Mutational analysis of a minibinder against a Flavobacterium DUF4252 protein

The target, a DUF4252 domain-containing protein from Flavobacterium, had the sequence: MKKLYFIVTLLFLSTATFAQSDAILNFRQVVKEIPNQFDNLKKDLLQDNTEKNYKLYSSKIEDMPISKTIISISPKDGHVYIVTFNVEQMDSMMLRIFGSISQQYINELNEMVKSGNYKGRDYNSNGESITELTDAKDQLVLQYISSSKEHVLIFYGALTK

The starting binder, 63 residues long, had the sequence: SPPDYSPLEARRQRALRPLRKVIRLADMLEAALESGEASDEEIQRLIDELIDAPNEFDDIADE

A model of the two together, with the target as the first chain:
Amino acid sequence: MKKLYFIVTLLFLSTATFAQSDAILNFRQVVKEIPNQFDNLKKDLLQDNTEKNYKLYSSKIEDMPISKTIISISPKDGHVYIVTFNVEQMDSMMLRIFGSISQQYINELNEMVKSGNYKGRDYNSNGESITELTDAKDQLVLQYISSSKEHVLIFYGALTK
Amino acid sequence: SPPDYSPLEARRQRALRPLRKVIRLADMLEAALESGEASDEEIQRLIDELIDAPNEFDDIADE
């Protein structure tokens, strides 16, 4: 009994630590791709809607079990990198892991603002809590959107070179 | 209250609404299929909504 509890506890702690490390590493990798509009991160073409003029790709950065990632390409709207966490579908273990990961995202956003390279703002709209980062040109770089149903992390490809 | 976006940024925000809906519906459909517990009616409802979701891009006017 005590041995099994200790082994299970150790596995849980190790898994949570590894997931947190990967989450921040992945976050920073996506930020680095903003100037390239995520072009180096595109993997599989999932949808090509020529009538609506957009394409959807999967990412070379592998999803965590609790998230889904899409890279959207539209000539008029630019490229966006979207990570969605379907919070209402998570069990208690997934929610605990997600809570740790989401705190790391918030900490990273705060560090980006503290660097002086970005400005942050918060607001509420349509039942959602939204945190935004803009660059020195006041262009939207990133949004973190939260609700009872989902959290969404959106990175915006640079519109101009 | 929401910030005042530039016209280009406002268009990006409007385009994100149908995109987020497509992603969420696809995730819900995947979960329903993997569970094995969803009814045929629920699966068909999700498929129908997923097919219809891209049509919301048509509501985004060009500037």

The site lay mainly on the target's β-strands, where hydrophobic I70, I82, I145 and I154 were accompanied by tyrosines and charged residues. The binder met it with an N-terminal loop, a long first helix and part of a second helix. All structures and binding effects described here were computed, not measured. Each design was made by mutating the best binder so far, termed the parent, and was compared with it.

The first design was Y5E + V22A. In the binder's loop, Y5 hydrogen-bonded to target Y123 and E132 and packed against the latter, while V22 in helix 1 had no stable partner. When the pair was introduced, predicted binding was greatly weakened. No reliable pose emerged. Placing a carboxylate beside target E132 may have been repulsive, although V22A could also have contributed.

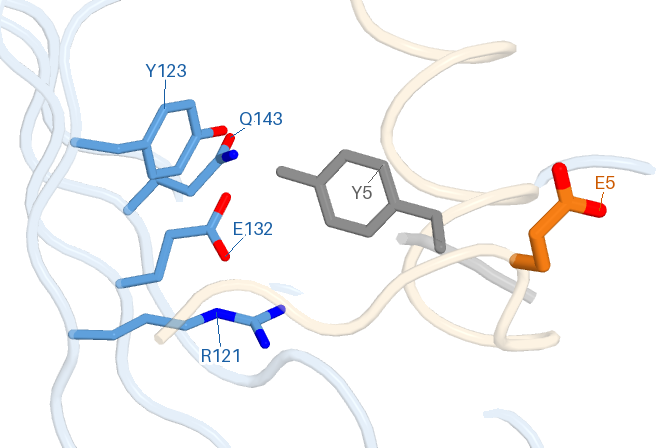
Y5E, overlaid on the parent's pose near target Y123 and E132, with the old side chain gray, the new one orange and target residues blue. Dashes in these pictures mark polar contacts in a single prediction; the text follows the consensus of the predictions, so the two can differ.

In P3L + M28Y, the loop proline had rested on target R121 and Y123, and M28 in helix 1 had grazed target N86. With these mutations, computed affinity fell sharply. The binder could not be placed with confidence. Losing proline may have loosened the loop, but the two effects could not be separated.

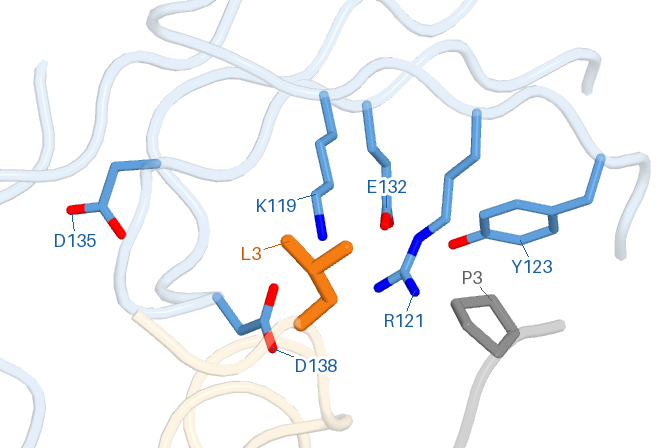
P3L, overlaid on the parent's pose near target R121, Y123 and E132.

K21A removed a helix 1 lysine that made no persistent contact with the target. Introducing it lowered predicted binding. The pose became uncertain, a result that the parent's contacts did not explain.

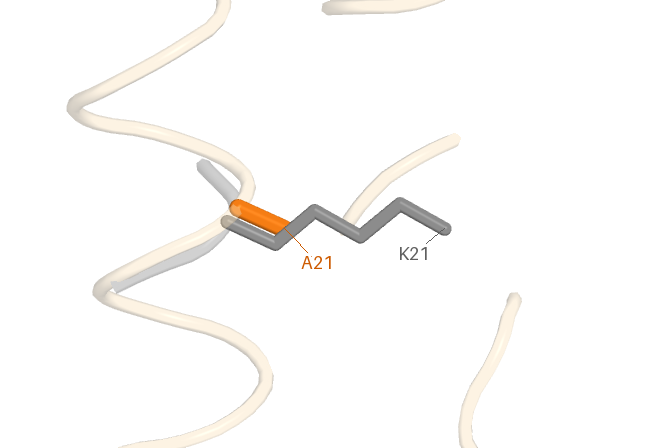
K21A, with no target residue close enough to be drawn.

Y5W exchanged the tyrosine that bonded to target Y123 and E132 for a larger aromatic residue. The computed verdict was impaired binding, and no dependable pose was found. Tryptophan lacks the phenolic hydroxyl and needs more room, so the position probably required tyrosine's particular shape and hydrogen bonding.

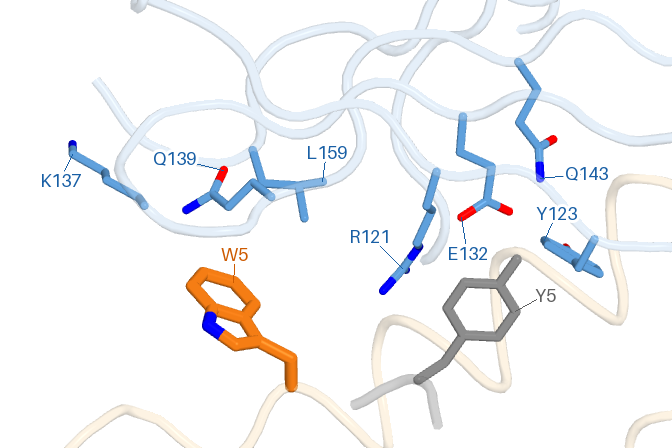
Y5W, overlaid on the parent's pose near target Y123, E132 and Q143.

S1D altered the binder's first residue, which only brushed target Y123 and N124. Predicted affinity stayed put. Aspartate made the same marginal contacts, suggesting that the terminus contributed little, and the parent was retained.

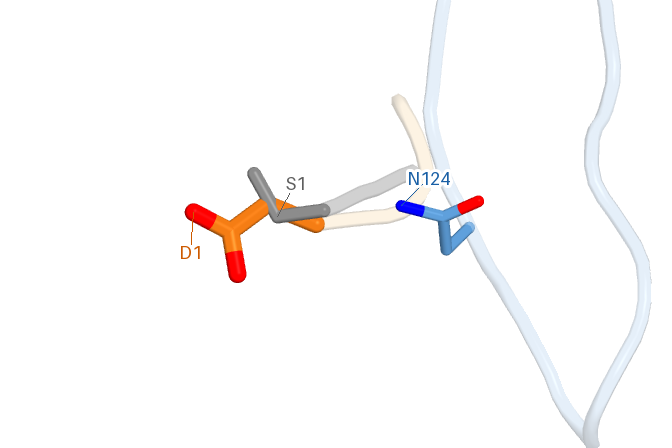
S1D beside target N124.

P3F + E9L replaced the proline lying on target R121 and Y123, along with a helix 1 glutamate that hydrogen-bonded to the backbone of target L140. Modelled binding was diminished, and the binder's placement was unresolved. Leucine's side chain could not make that hydrogen bond, and phenylalanine would restrain the loop less than proline; either might have been responsible.

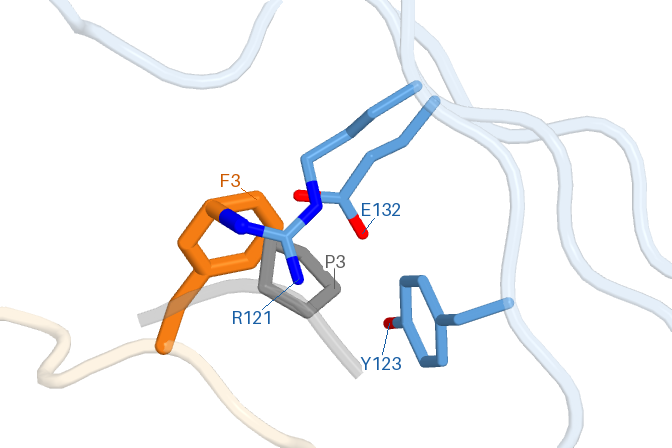
P3F near target R121, Y123 and E132.

The next design was L16I + D62Y. L16 in helix 1 packed against target I154 and Y156, while D62 in helix 2 scarcely reached target K76. Predicted binding was left essentially unchanged. I16 packed against target V80 and I154, and Y62 found no lasting partner. Elsewhere, binder R20 reached target V152, and binder I23 and D27 added packing and a salt bridge, respectively, with target K68. The hydrophobic patch apparently accepted either isomer, but the mutations were not carried forward.

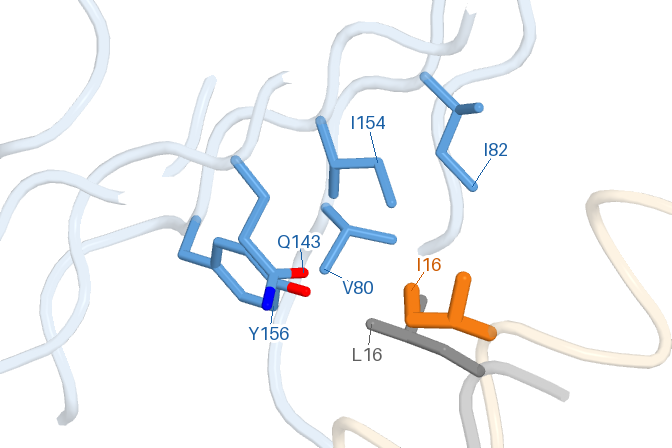
L16I among target V80, I82, I154 and Y156.

R11H + R12H changed adjacent arginines in helix 1. R11 formed a salt bridge with target D77 and lay against target K76; R12 bonded to the backbone of target D77 and G157 and packed on target D77, Y156 and L159. With both replaced, computed affinity fell steeply and no credible pose remained. Histidine, shorter and mostly neutral, probably could not supply the reach or charge needed around target D77.

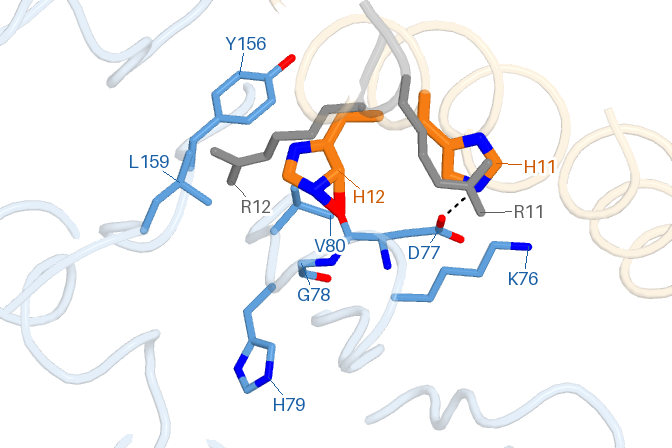
R11H + R12H near target K76, D77, Y156 and L159.

In R20S + P54A, the helix 1 arginine had formed salt bridges with target E128 and E150 and packed on target I145. Binder P54, in helix 2, had only skimmed target K52 and Y54. Introducing the pair reduced predicted binding and left the pose in doubt. Serine could not span the glutamates, which offered a plausible cause, though R20S was not tested alone.

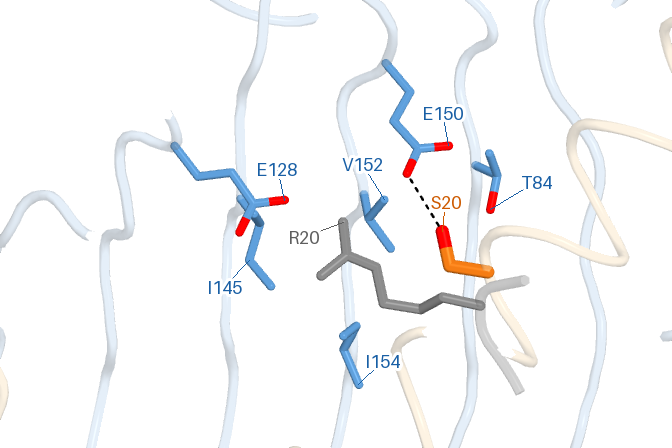
R20S near target E128, I145 and E150.

E9L + E30D changed both ends of the helix 1 interface, where E9 bonded to the backbone of target L140 and E30 paired with target K68. The computed verdict was weaker binding, without a trustworthy pose. Both designs containing E9L had now fared poorly, but the shorter aspartate might also have fallen short of the lysine.

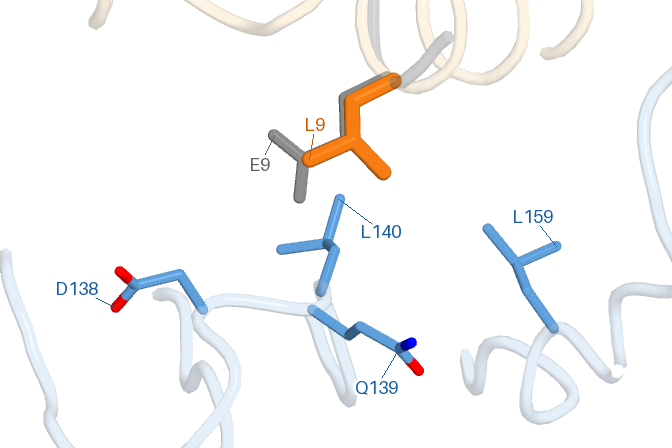
E9L near target Q139, L140 and L159.

P3L + R20N replaced the proline on target R121 and Y123 and the arginine between target E128 and E150. Predicted affinity decreased greatly, and the complex could not be modelled confidently. Asparagine, like serine, lacked the charge to pair with the glutamates, and a looser loop may have added to the loss.

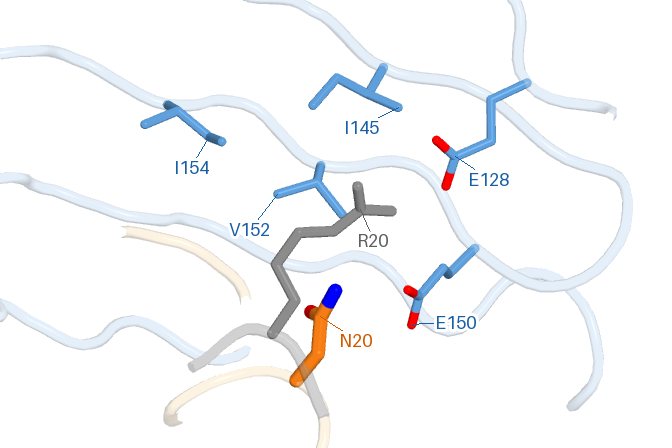
R20N near target E128, I145 and E150.

D27N neutralized a helix 1 aspartate that packed on target K68 and hydrogen-bonded to target N86. Modelled binding was preserved. N27 kept the packing but not the hydrogen bond, and binder R24 lost its salt bridge to target E150, while binder E30 and L50 picked up target T15 and L4, respectively. A charge at position 27 therefore seemed dispensable. The parent remained in place.

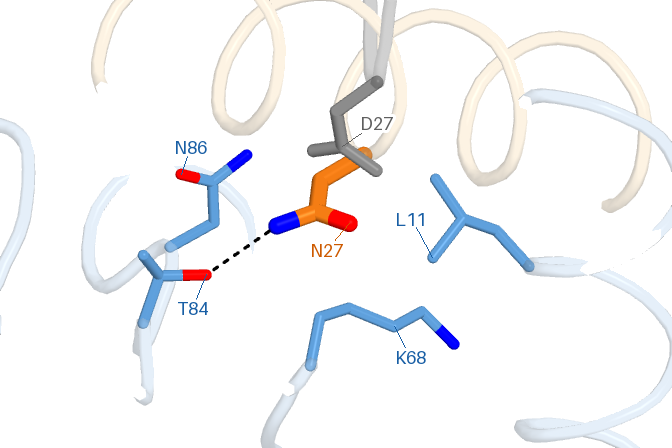
D27N near target K68, T84 and N86.

P54A + F57Y lay in helix 2, where P54 made glancing contact with target K52 and Y54, and F57 packed against that same tyrosine. When these mutations were introduced, predicted binding was greatly improved, and this design became the parent. Y57 still packed on target Y54, and A54 just reached target L4. In helix 1, R17 gained a salt bridge to target E128, and R20 and M28 packed on target V152 and Q89, respectively. Binder L8 lost target L159, and E9 and R12 lost their bonds to the backbone of target L140 and G157.

Alanine may have regularized the helix, or tyrosine may have better suited the polar surroundings, letting the binder settle differently. Neither mutation was tested alone. The presence of P54A here did, however, point to R20S as the likelier cause of the earlier loss.

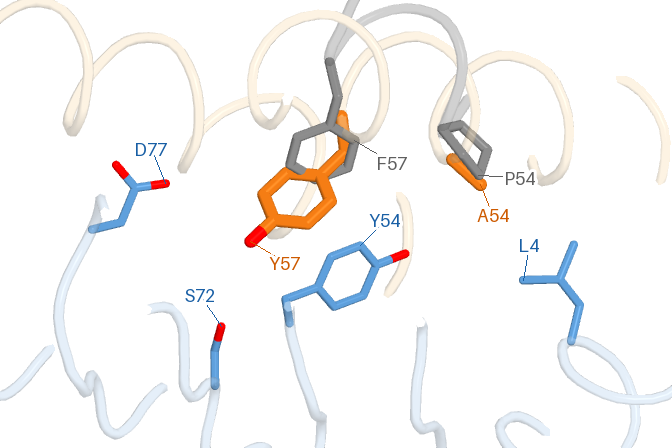
P54A + F57Y near target L4, Y54, S72 and D77, with the old binder overlaid on the new pose.

E9D + L19Y was made in this new parent, in which E9 hardly touched target L140 and L19, in the middle of helix 1, packed on target L56 and I82. Computed affinity fell markedly, and no convincing pose was obtained. A bulky, hydroxyl-bearing ring may have fitted poorly against these aliphatic residues, although an effect of E9D could not be excluded.

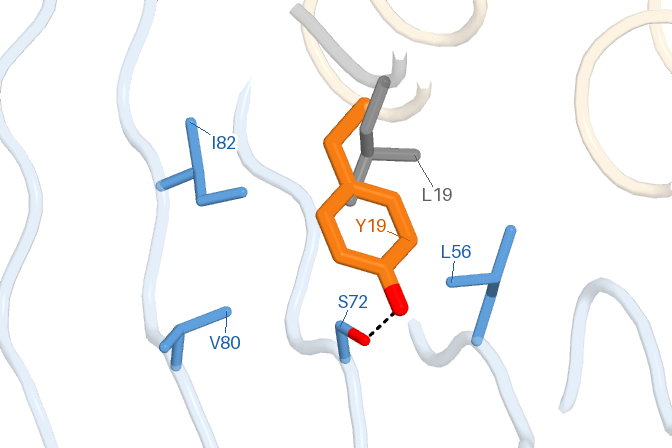
L19Y near target L56, S72, V80 and I82.

Q13M replaced a helix 1 glutamine that hydrogen-bonded to target Q143 and Y156. Introducing it lowered predicted binding. M13 packed on target L140 instead, and binder Y5 also lost a hydrogen bond to target Q143. Binder L8 and E9 recovered their earlier contacts, and R12 bonded to the backbone of target H79, but these gains apparently did not make up for the polar network that the amide had supported.

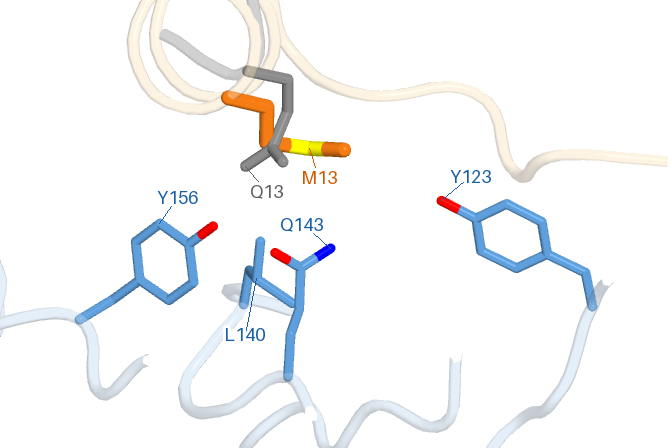
Q13M near target Y123, L140, Q143 and Y156.

A61Q lengthened a helix 2 residue that had only just reached target K52 and K76. The computed verdict was an improvement, and the mutation was carried forward. Q61 packed against target K52 and Y54 and made a hydrogen bond with target K76 involving the backbone. The longer polar side chain probably filled space that alanine had left open at the edge of the site.

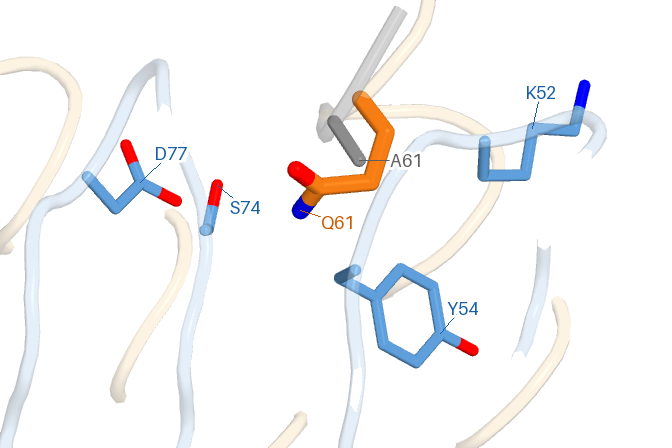
A61Q near target K52, Y54, S74 and D77.

P3Y changed, on its own, the loop proline resting on target R121 and Y123. Predicted affinity decreased. Y3 kept both partners, and binder L8, A26 and D27 gained contacts with target L159, L10 and N86, respectively, while binder R24 lost its salt bridge to target E150. Local contacts did not account for the result. Together with the designs carrying leucine or phenylalanine here, it suggested that proline's restraint of the backbone mattered.

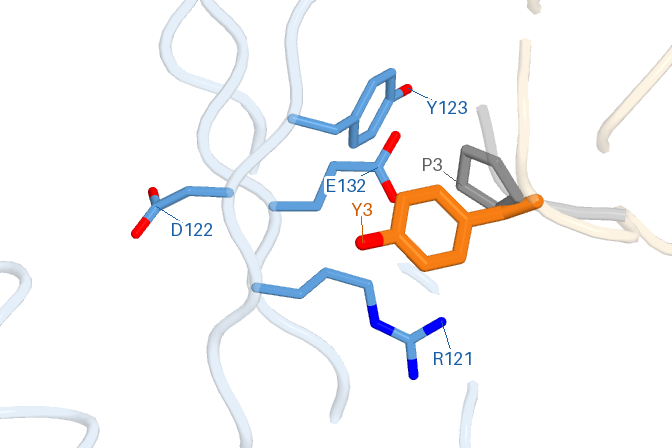
P3Y near target R121, Y123 and E132.

D62K reversed the charge of a helix 2 aspartate that, in the current parent, packed against target K52 and formed a salt bridge with it. Modelled binding was diminished. K62 still touched the lysine, but the salt bridge was gone, and binder Q61 left target K52 while gaining a hydrogen bond to target D77. Replacing an attraction with like charges was the probable cause.

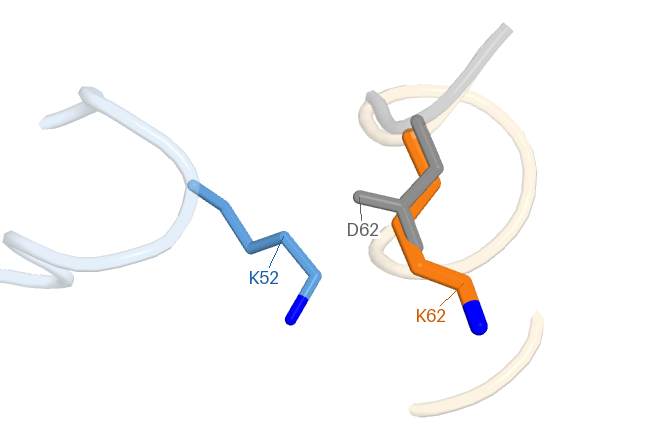
D62K beside target K52.

The best design overall carried P54A + F57Y + A61Q. It had a confidently modelled interface and was predicted to bind far better than the starting binder. Its sequence was: SPPDYSPLEARRQRALRPLRKVIRLADMLEAALESGEASDEEIQRLIDELIDAANEYDDIQDE

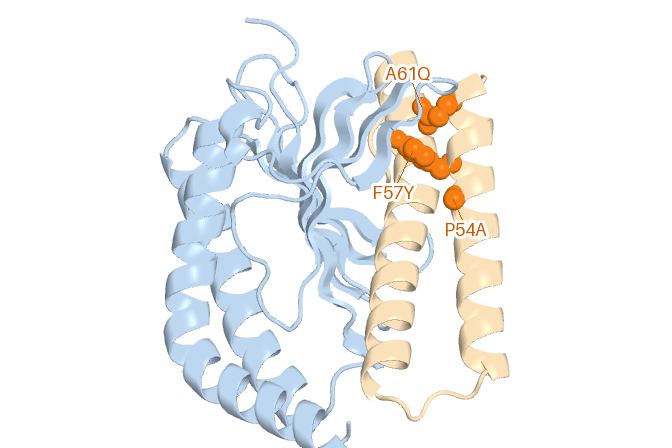
The final complex, with the target pale blue, the binder pale orange and the side chains that differ from the start shown as orange spheres.

Taken together, the predictions favored an aliphatic center on helix 1, with binder L16, L19 and I23 covering target Y156, L56, I82 and I70. Isoleucine appeared acceptable at position 16. Around this center they favored long, complementary charges: R11 and R12 at target D77, R17, R20 and R24 at target E128 and E150, and E30 at target K68. Much of this evidence came from paired mutations or modelled contacts alone. Single mutations more directly supported P3 on target R121 and Y123, Y5 and Q13 in the hydrogen-bond network around target Q143, and K21 despite its lack of contacts.

On helix 2, the predictions favored A54 together with Y57, a glutamine at position 61 against target K52 and Y54, and an acidic residue at position 62 for target K52. Positions 1 and 27 tolerated the polar changes tried. The changes to avoid were shortening or neutralizing the interface arginines, replacing the loop proline or tyrosine, trading the amide at position 13 for a hydrophobic group, placing a positive charge beside target K52 and, less certainly, crowding position 19 with an aromatic ring.